Mutational analysis of a minibinder against a bacterial DinB-like domain

The site considered here, on a bacterial DinB-like domain-containing protein, posed a problem of mixed chemistry. Aromatic and aliphatic side chains lay beside acidic ones and a glycine-rich loop, so a binder had to cover nonpolar surface while accommodating carboxylates and backbone groups that would otherwise bond to water. All structures and binding outcomes were computed, the outcomes being judged from predicted interfaces rather than measured.

Target sequence: MVEQVQIDELKEKMALERGRLLSVLESLPETDADTPRKSGDWSAKQQMSHLCEMESAYRAWVERALAEDGASLDGVGGEPVAIPLERAHLHSASEHVAQMRRQRGETLAVIERMRPTDYDRTATSSVFGTLTVMQWLRSYYRHDRMHYDQVRGEEPTYNPRFQSGQEPDQRRPSAAG

Starting minibinder, 63 residues: MKLTKEDKDFIKRIAKKVKKSGNPEEYLKAKKELFYYLKKNHSGLSDKEIESQARMFLFAFFL

Here is the predicted structure of the unmutated complex.
């Protein structure tokens, strides 16, 4: 059973990770936002488009579980993104940030409607298996941290794990461990 | 959606290629390949449902 302290921690981490990510993205010169750190890597604009695509999907998955406990997520998608990946460079960094802020506002509105027992609801995909809403939402802030690390050229803090029945985006072992 | 063994093998191959490369061009190519594969093999789904499912498969194995 999810405890209120766990809900509070989730919300705090979601705000912290999105806030520090947006701060870095908002401070980027336009040429830096257009330019991958290494050839063949994702530019910040491409990462922002991807983050919007994933936010839309994540929100739709949570909403499906809120409508039906134990629901299947297969074929479930969210709203079309305003700036798809293939057109990321046709838009300014500030346009991308505005879309990220708009979508996060919609996600937070969903979370504000949730009761504590809603975090124990499950949803199942043919790929991720069965996870609770709390587990899905934890991957949202861990994914933000991964992109914060990526934009800064740092080693990722979390290692994505998309295994059946496992919570995604586990913390990477320290270099000393 | 019910996946055949052939479906799973195709999806794994595409996802492994994207995970290995990690670049946006390979991601876009894989999404398009998955879309047309699913459209051909699961024709009872709408284009929107197929696109959503392709995205889910890539997300599970990439980033």

In the starting model, the binder's second helix and the loop before it lay against the target's Trp42, Leu85 and Glu86. Its third helix met the target loop around Gly75 and a nonpolar patch including Met54, Trp61 and Phe128. Both helices reached the target's Glu53. Each mutant was made from the incumbent, the best design at that point, and compared with it. All mutations refer to the binder.

1. The N23W/Q53H/L63F mutant was predicted to underperform the incumbent. Trp23 met only the target's Gly40, as asparagine had, while Phe63 extended its contact from the target's His50 to Trp42 and His147. His53 kept the hydrogen bond to the target's Gly75 backbone but lost that to Asp74. The binder's Glu51 also came near the target's Glu53, and this repulsion may have helped outweigh the added aromatic contact.

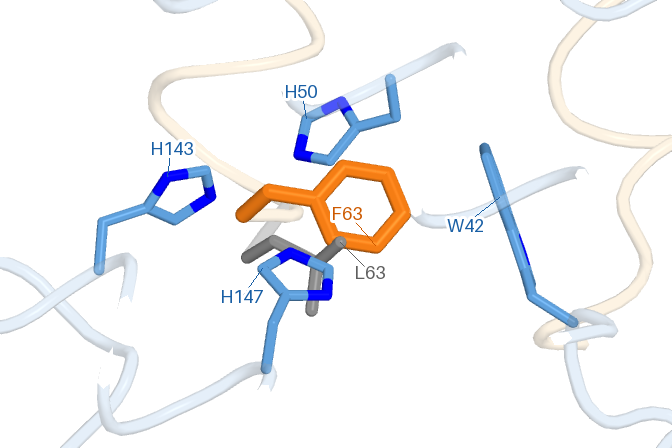
L63F, with the old side chain in gray, the new one in orange and the target's Trp42, His50, His143 and His147 in blue. Each close-up shows one of several predicted models, with close polar atoms joined by dashes; the text counts only contacts that most of the models share.

2. When G22I/Q53R/A60V was set against the incumbent, its predicted binding was inferior. Gly22 had made a backbone hydrogen bond to the target's Trp42, which isoleucine lost, perhaps because the loop needed glycine's conformational freedom. Arg53 gave up the target's Asp74 despite their opposite charges, and Val60 traded the target's Val127 and Phe162 for Trp61.

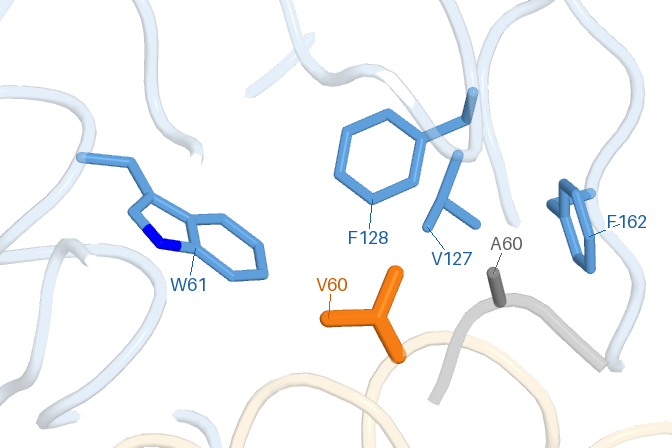
A60V beside the target's Trp61, Val127, Phe128 and Phe162.

3. M56Q/A60G left the modelled hold on the target tighter, and the mutant became the incumbent. Met56 had rested against the target's Trp61, Leu73 and Ser125. Gln56 kept the Trp61 contact and hydrogen-bonded to the target's Ser125 and the backbone of Leu73 and Val76. Gly60 largely relinquished alanine's contacts, and the binder's Gln53 lost its bond to the target's Asp74. The gain plausibly came from an amide satisfying polar groups that methionine could not, although neither mutation was tested alone.

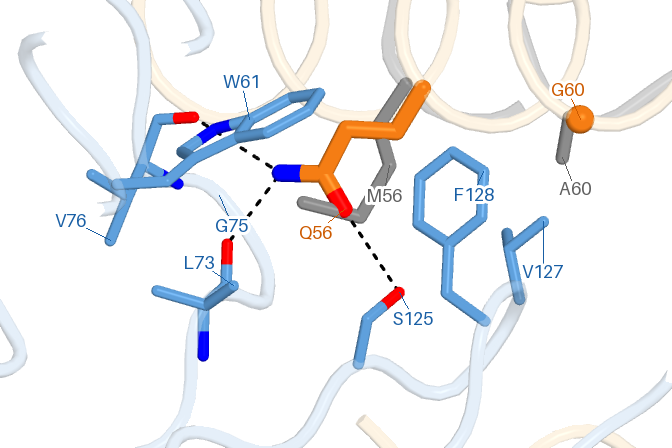
M56Q and A60G among the target's Trp61, Leu73, Val76, Ser125, Val127 and Phe128.

4. The S52L/F61Y mutant was predicted to bind far worse. Ser52 had sat against the target's Gly75 and hydrogen-bonded to the Gly77 backbone, whereas leucine merely touched Gly77. Position 61 remained marginal with either ring. The likelier cause was therefore leucine's bulk, which could keep the helix from approaching the glycine-rich loop.

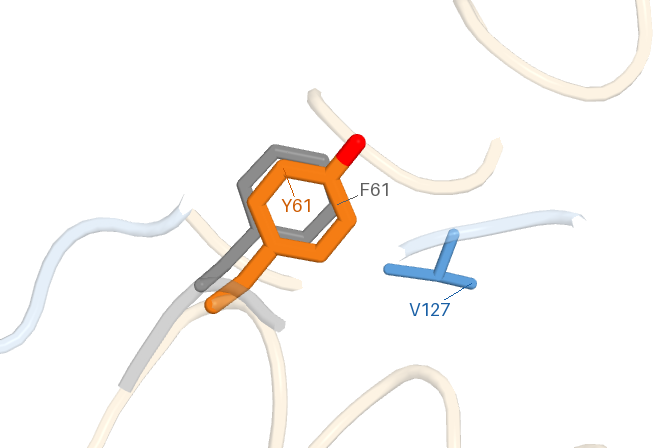
F61Y near the target's Val127.

5. With P24G/R55D present, the hold on the target was expected to loosen. Pro24 had lain against the target's Trp42 and Gln46, which glycine scarcely reached. Asp55 replaced a salt bridge to the target's Glu53 with a like charge, and the binder's Lys31 lost its own bridge to that glutamate. Both lost packing and repulsion probably contributed.

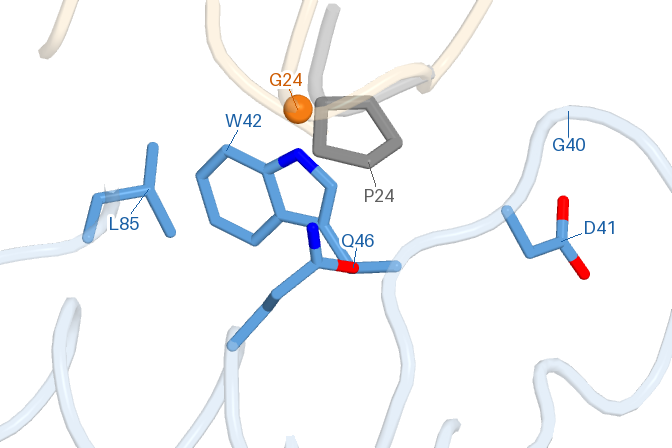
P24G beside the target's Gly40, Asp41, Trp42, Gln46 and Leu85.

6. Predicted binding of R55Q/F59D paralleled that of the incumbent, which was retained. Gln55 stayed against the target's Glu53 without arginine's salt bridge. Asp59 kept the target's Met54 but lost the Ala57 and Trp61 contacts of phenylalanine. These losses did not explain the unchanged outcome, which suggested that neither original side chain was essential.

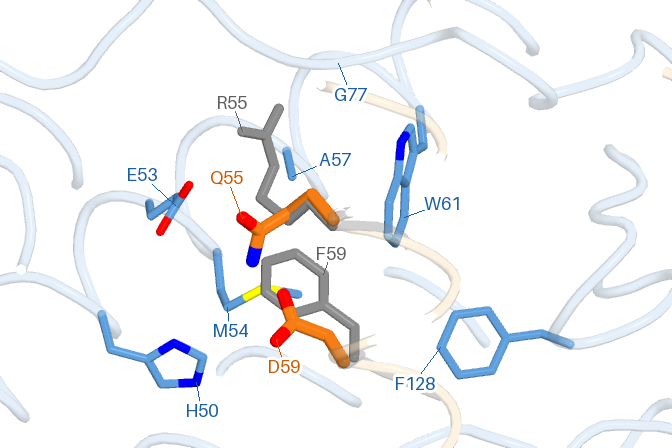
R55Q and F59D near the target's His50, Glu53, Met54, Ala57 and Trp61.

7. Compared with the incumbent, L28V/Q56K was far inferior in predicted binding. The mutant could not be placed reliably on the target, so its contacts were unknown. Valine shortened a side chain that had reached the target's Leu85 and Glu86. Lysine introduced a charge, probably costly to bury, where glutamine had lain against the target's Trp61 and bonded to the loop backbone.

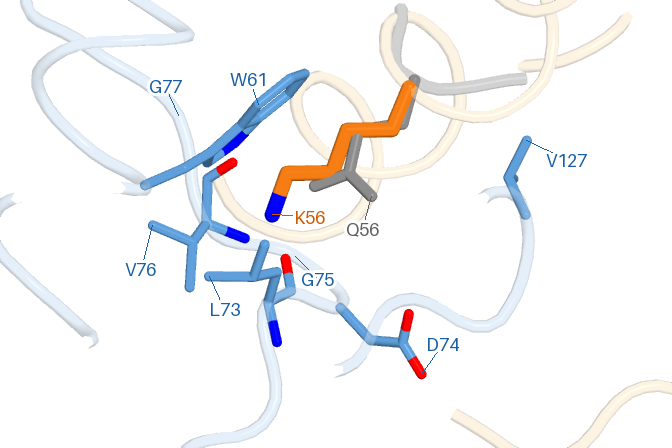
Q56K laid onto the incumbent's pose, near the target's Trp61, Leu73, Gly75 and Val76.

8. K31R/S52A tightened the computed hold on the target, and both mutations were carried forward. Lys31 had formed a salt bridge with the target's Glu53, and arginine's broader guanidinium group also reached Glu86. Ala52 gave up serine's bond to the target's Gly77 but nestled against Gly75 and Val76. Either mutation could have produced the gain, but the contrast with leucine suggested that small size mattered more at position 52 than a hydroxyl did.

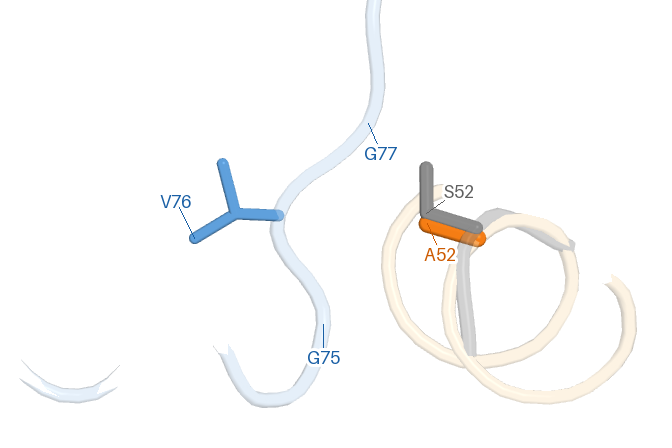
S52A against the target's Gly75, Val76 and Gly77.

9. The Y36D/F59H mutant was predicted to bind about as well as the incumbent and was not adopted. Position 36 made no lasting target contact in either form. His59 kept the target's Met54, exchanged Glu53, Ala57 and Trp61 for Phe128, and hydrogen-bonded to Tyr58. The binder's Phe62 meanwhile left the target's Trp42, so gains and losses may have balanced.

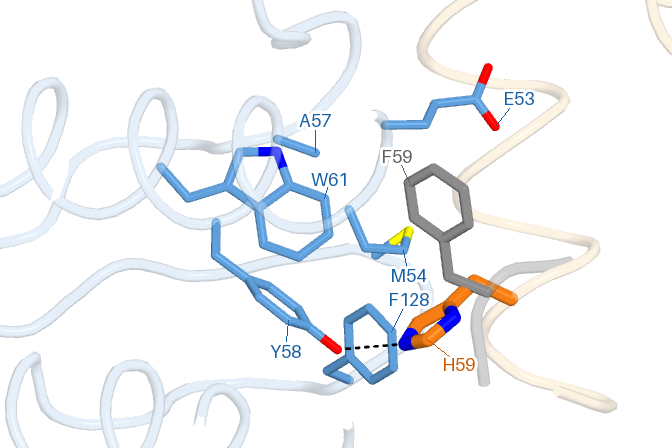
F59H among the target's Glu53, Met54, Ala57, Tyr58, Trp61 and Phe128.

10. Introducing K19E/L28Q/G60V loosened the predicted hold. Glu19 gained a salt bridge to the target's Arg161, Gln28 kept the target's Leu85 and hydrogen-bonded to Glu86, and Val60 settled against the target's Phe162. However, the binder's Arg31 lost its bridge to the target's Glu86, and its Phe59 left the target's Ala57 and Trp61. The new contacts appeared to come at the expense of established ones.

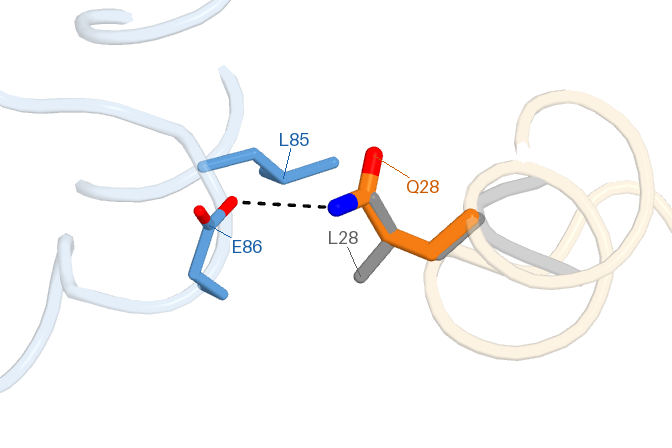
L28Q beside the target's Leu85 and Glu86.

11. The K19G/N23D/Q56R mutant fell far short of the incumbent in predicted binding and yielded no dependable model of the complex. Lys19 had made no persistent contact, and Asn23 had met only the target's Gly40. Gln56, by contrast, had been bonded to the target's Leu73 and Val76 backbone. The parallel with lysine suggested that position 56 rejected a long cationic side chain, although neither mutation was isolated.

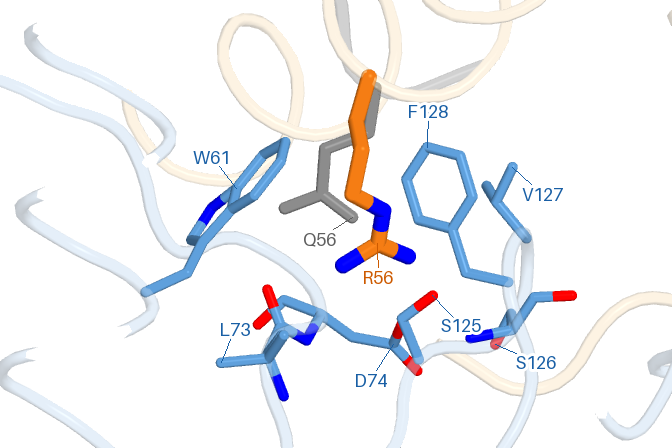
Q56R laid onto the incumbent's pose, near the target's Trp61, Leu73, Asp74, Ser125 and Phe128.

12. Set against the incumbent, G22E/E49D/F57A showed inferior predicted binding. Glu22 lost the backbone bond to the target's Trp42, as isoleucine had, and Ala57 only grazed the target's Val127, which phenylalanine had covered. Position 49 remained marginal. The binder's Met1 and Ala52 also lost the target's Asp74 and Gly75, respectively, and scattered new contacts apparently did not compensate.

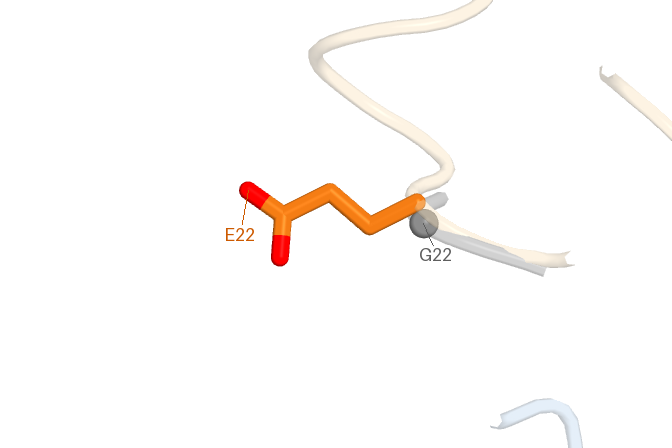
G22E, with no target residue close enough to be drawn.

13. K19I/L28K left the modelled hold far looser. Ile19 only brushed the target's Gly40, which the binder's Asn23 no longer met. Lys28 lost leucine's contacts with the target's Leu85 and Glu86 and formed no stable salt bridge in return. Since position 19 had contributed little, the loss of hydrophobic packing at position 28 was the more probable cause.

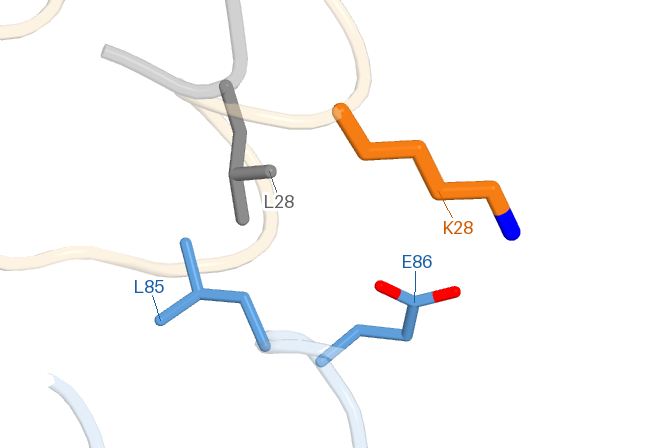
L28K near the target's Leu85 and Glu86.

14. The R55Q/F59H/F62G mutant was predicted to bind better and became the incumbent. Its pose shifted as Gly62 gave up phenylalanine's contacts with the target's Trp42 and His50. Gln55 lay against the target's Glu53 and Met54 without a salt bridge, while His59 fitted among the target's Met54, Tyr58, Phe128 and Phe162 and hydrogen-bonded to Tyr58. The binder's Gln56 regained its bond to the target's Ser125, although Arg31 lost the bridge to the target's Glu86. R55Q and F59H had each appeared in neutral mutants, so removing the ring at position 62 may have let them seat better, but only the combination was shown to help.

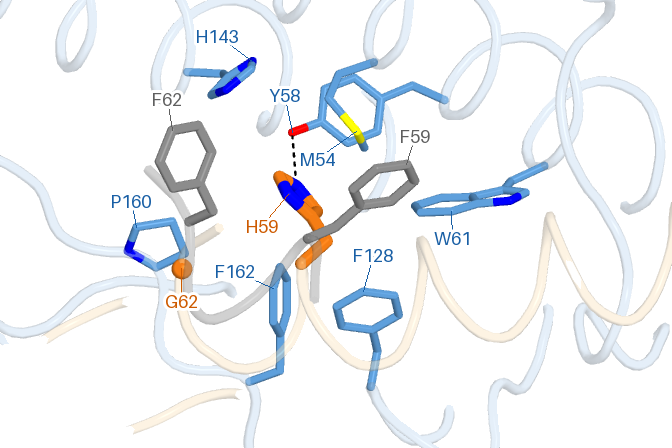
F59H and F62G near the target's Met54, Tyr58, Phe128, Pro160 and Phe162.

15. With N23T/L63F in place, predicted binding held steady, and the incumbent was kept. Both positions had become peripheral. Thr23 met the target's Gly40, whereas asparagine had skimmed Trp42, and Phe63 made a backbone hydrogen bond to the target's His50. Such exposed contacts probably offered little advantage over solvation.

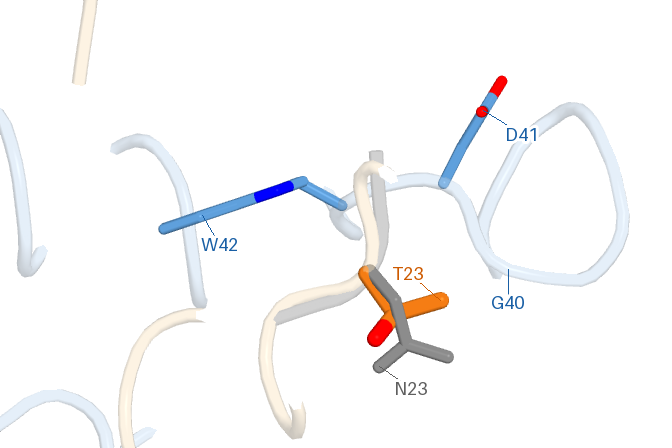
N23T beside the target's Gly40, Asp41 and Trp42.

16. The L45F/L63F mutant matched the incumbent in computed binding and was set aside. Position 45 lay away from the target with either side chain. Phe63 again bonded through its backbone to the target's His50, which leucine had hardly reached, reinforcing the inference that this bond added little.

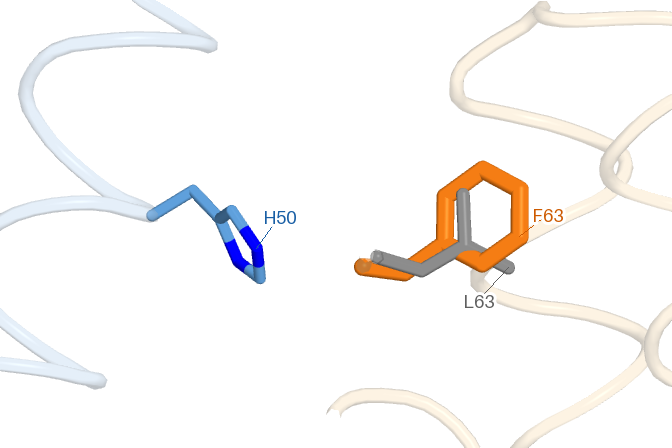
L63F beside the target's His50.

17. N23T/Y36D was indistinguishable from the incumbent in predicted binding and was not carried forward. Thr23 again met the target's Gly40, position 36 stayed outside the interface, and the binder's His59 lost the target's Phe162. Each mutation had now appeared in neutral mutants with different partners, suggesting that both were tolerated.

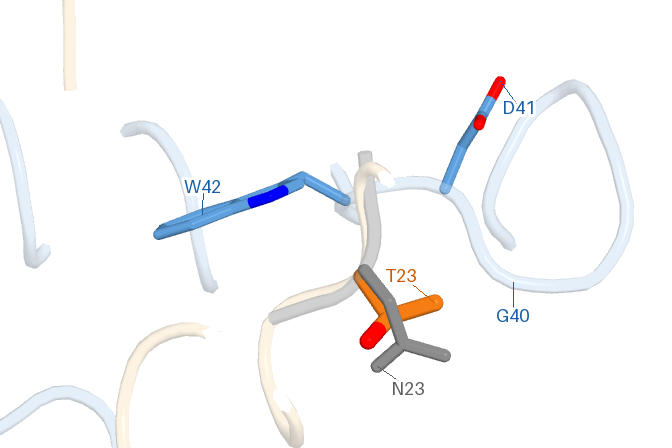
N23T near the target's Gly40, Asp41 and Trp42.

18. L28F/F57V left the predicted hold looser. Phe28 still met the target's Leu85 and Glu86, and Val57 still met the target's Val127. Only the contact between the binder's Glu49 and the target's Gly75 disappeared. The contacts did not readily explain the decline, although a poorer fit at either mutated position was possible.

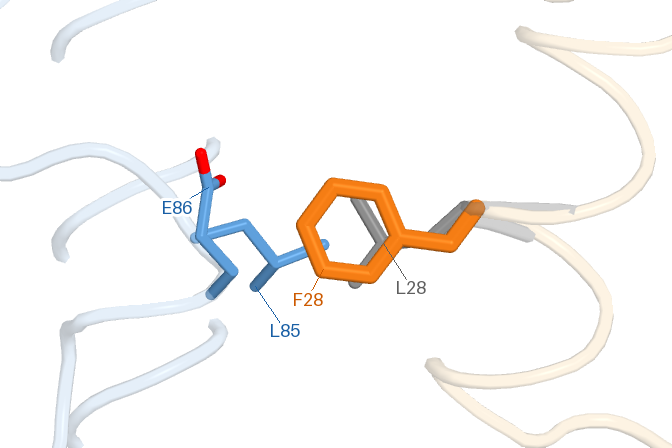
L28F against the target's Leu85 and Glu86.

The best design overall was mutant 14, which carried K31R/S52A/R55Q/M56Q/F59H/A60G/F62G. It was predicted to bind far better than the starting design, and its interface was modelled with confidence.

Final sequence: MKLTKEDKDFIKRIAKKVKKSGNPEEYLKARKELFYYLKKNHSGLSDKEIEAQAQQFLHGFGL

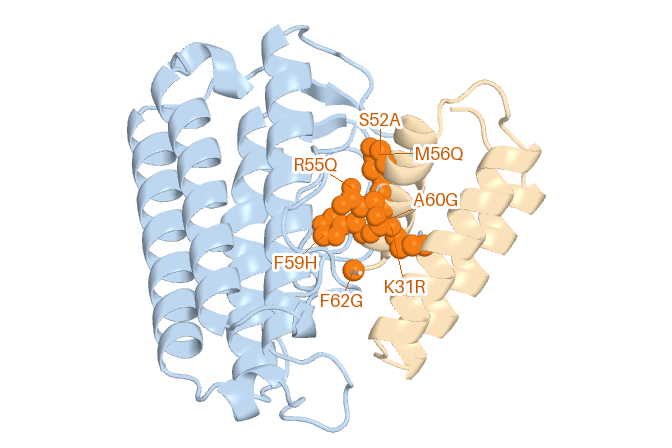
The final complex, with the target in pale blue, the binder in pale orange and the side chains that differ from the start as orange spheres.

Because mutations were always combined, the preferences at individual positions remained inferences. Along the binder's third helix, the predictions favored small or neutral polar side chains. Gln56 linked the target's Leu73 and Val76 backbone to Ser125 while lying against Trp61, and His59 supplied a ring able to hydrogen-bond to the target's Tyr58. Ala52 and Gln53 fitted the target loop around Gly75, neutral Gln55 sufficed beside the target's Glu53, and glycine at positions 60 and 62 may have left room for close approach. Phe57 provided hydrophobic cover for the target's Val127.

Around the second helix, the predictions favored Gly22 for its backbone bond to the target's Trp42, Pro24 and Tyr27 against that same ring, and Leu28 against the target's Leu85 and Glu86. Positive charge was accommodated at Arg31 and Lys48, which paired with the target's Glu53 and Glu79, respectively. Binder positions 23, 36, 45 and 63 offered little. The predictions argued against lysine or arginine at position 56, an acid at 55, bulk at 52 or 60, and the replacements tried for Gly22, Pro24, Leu28, Gln53 and Phe57, above all a positive charge in place of Leu28.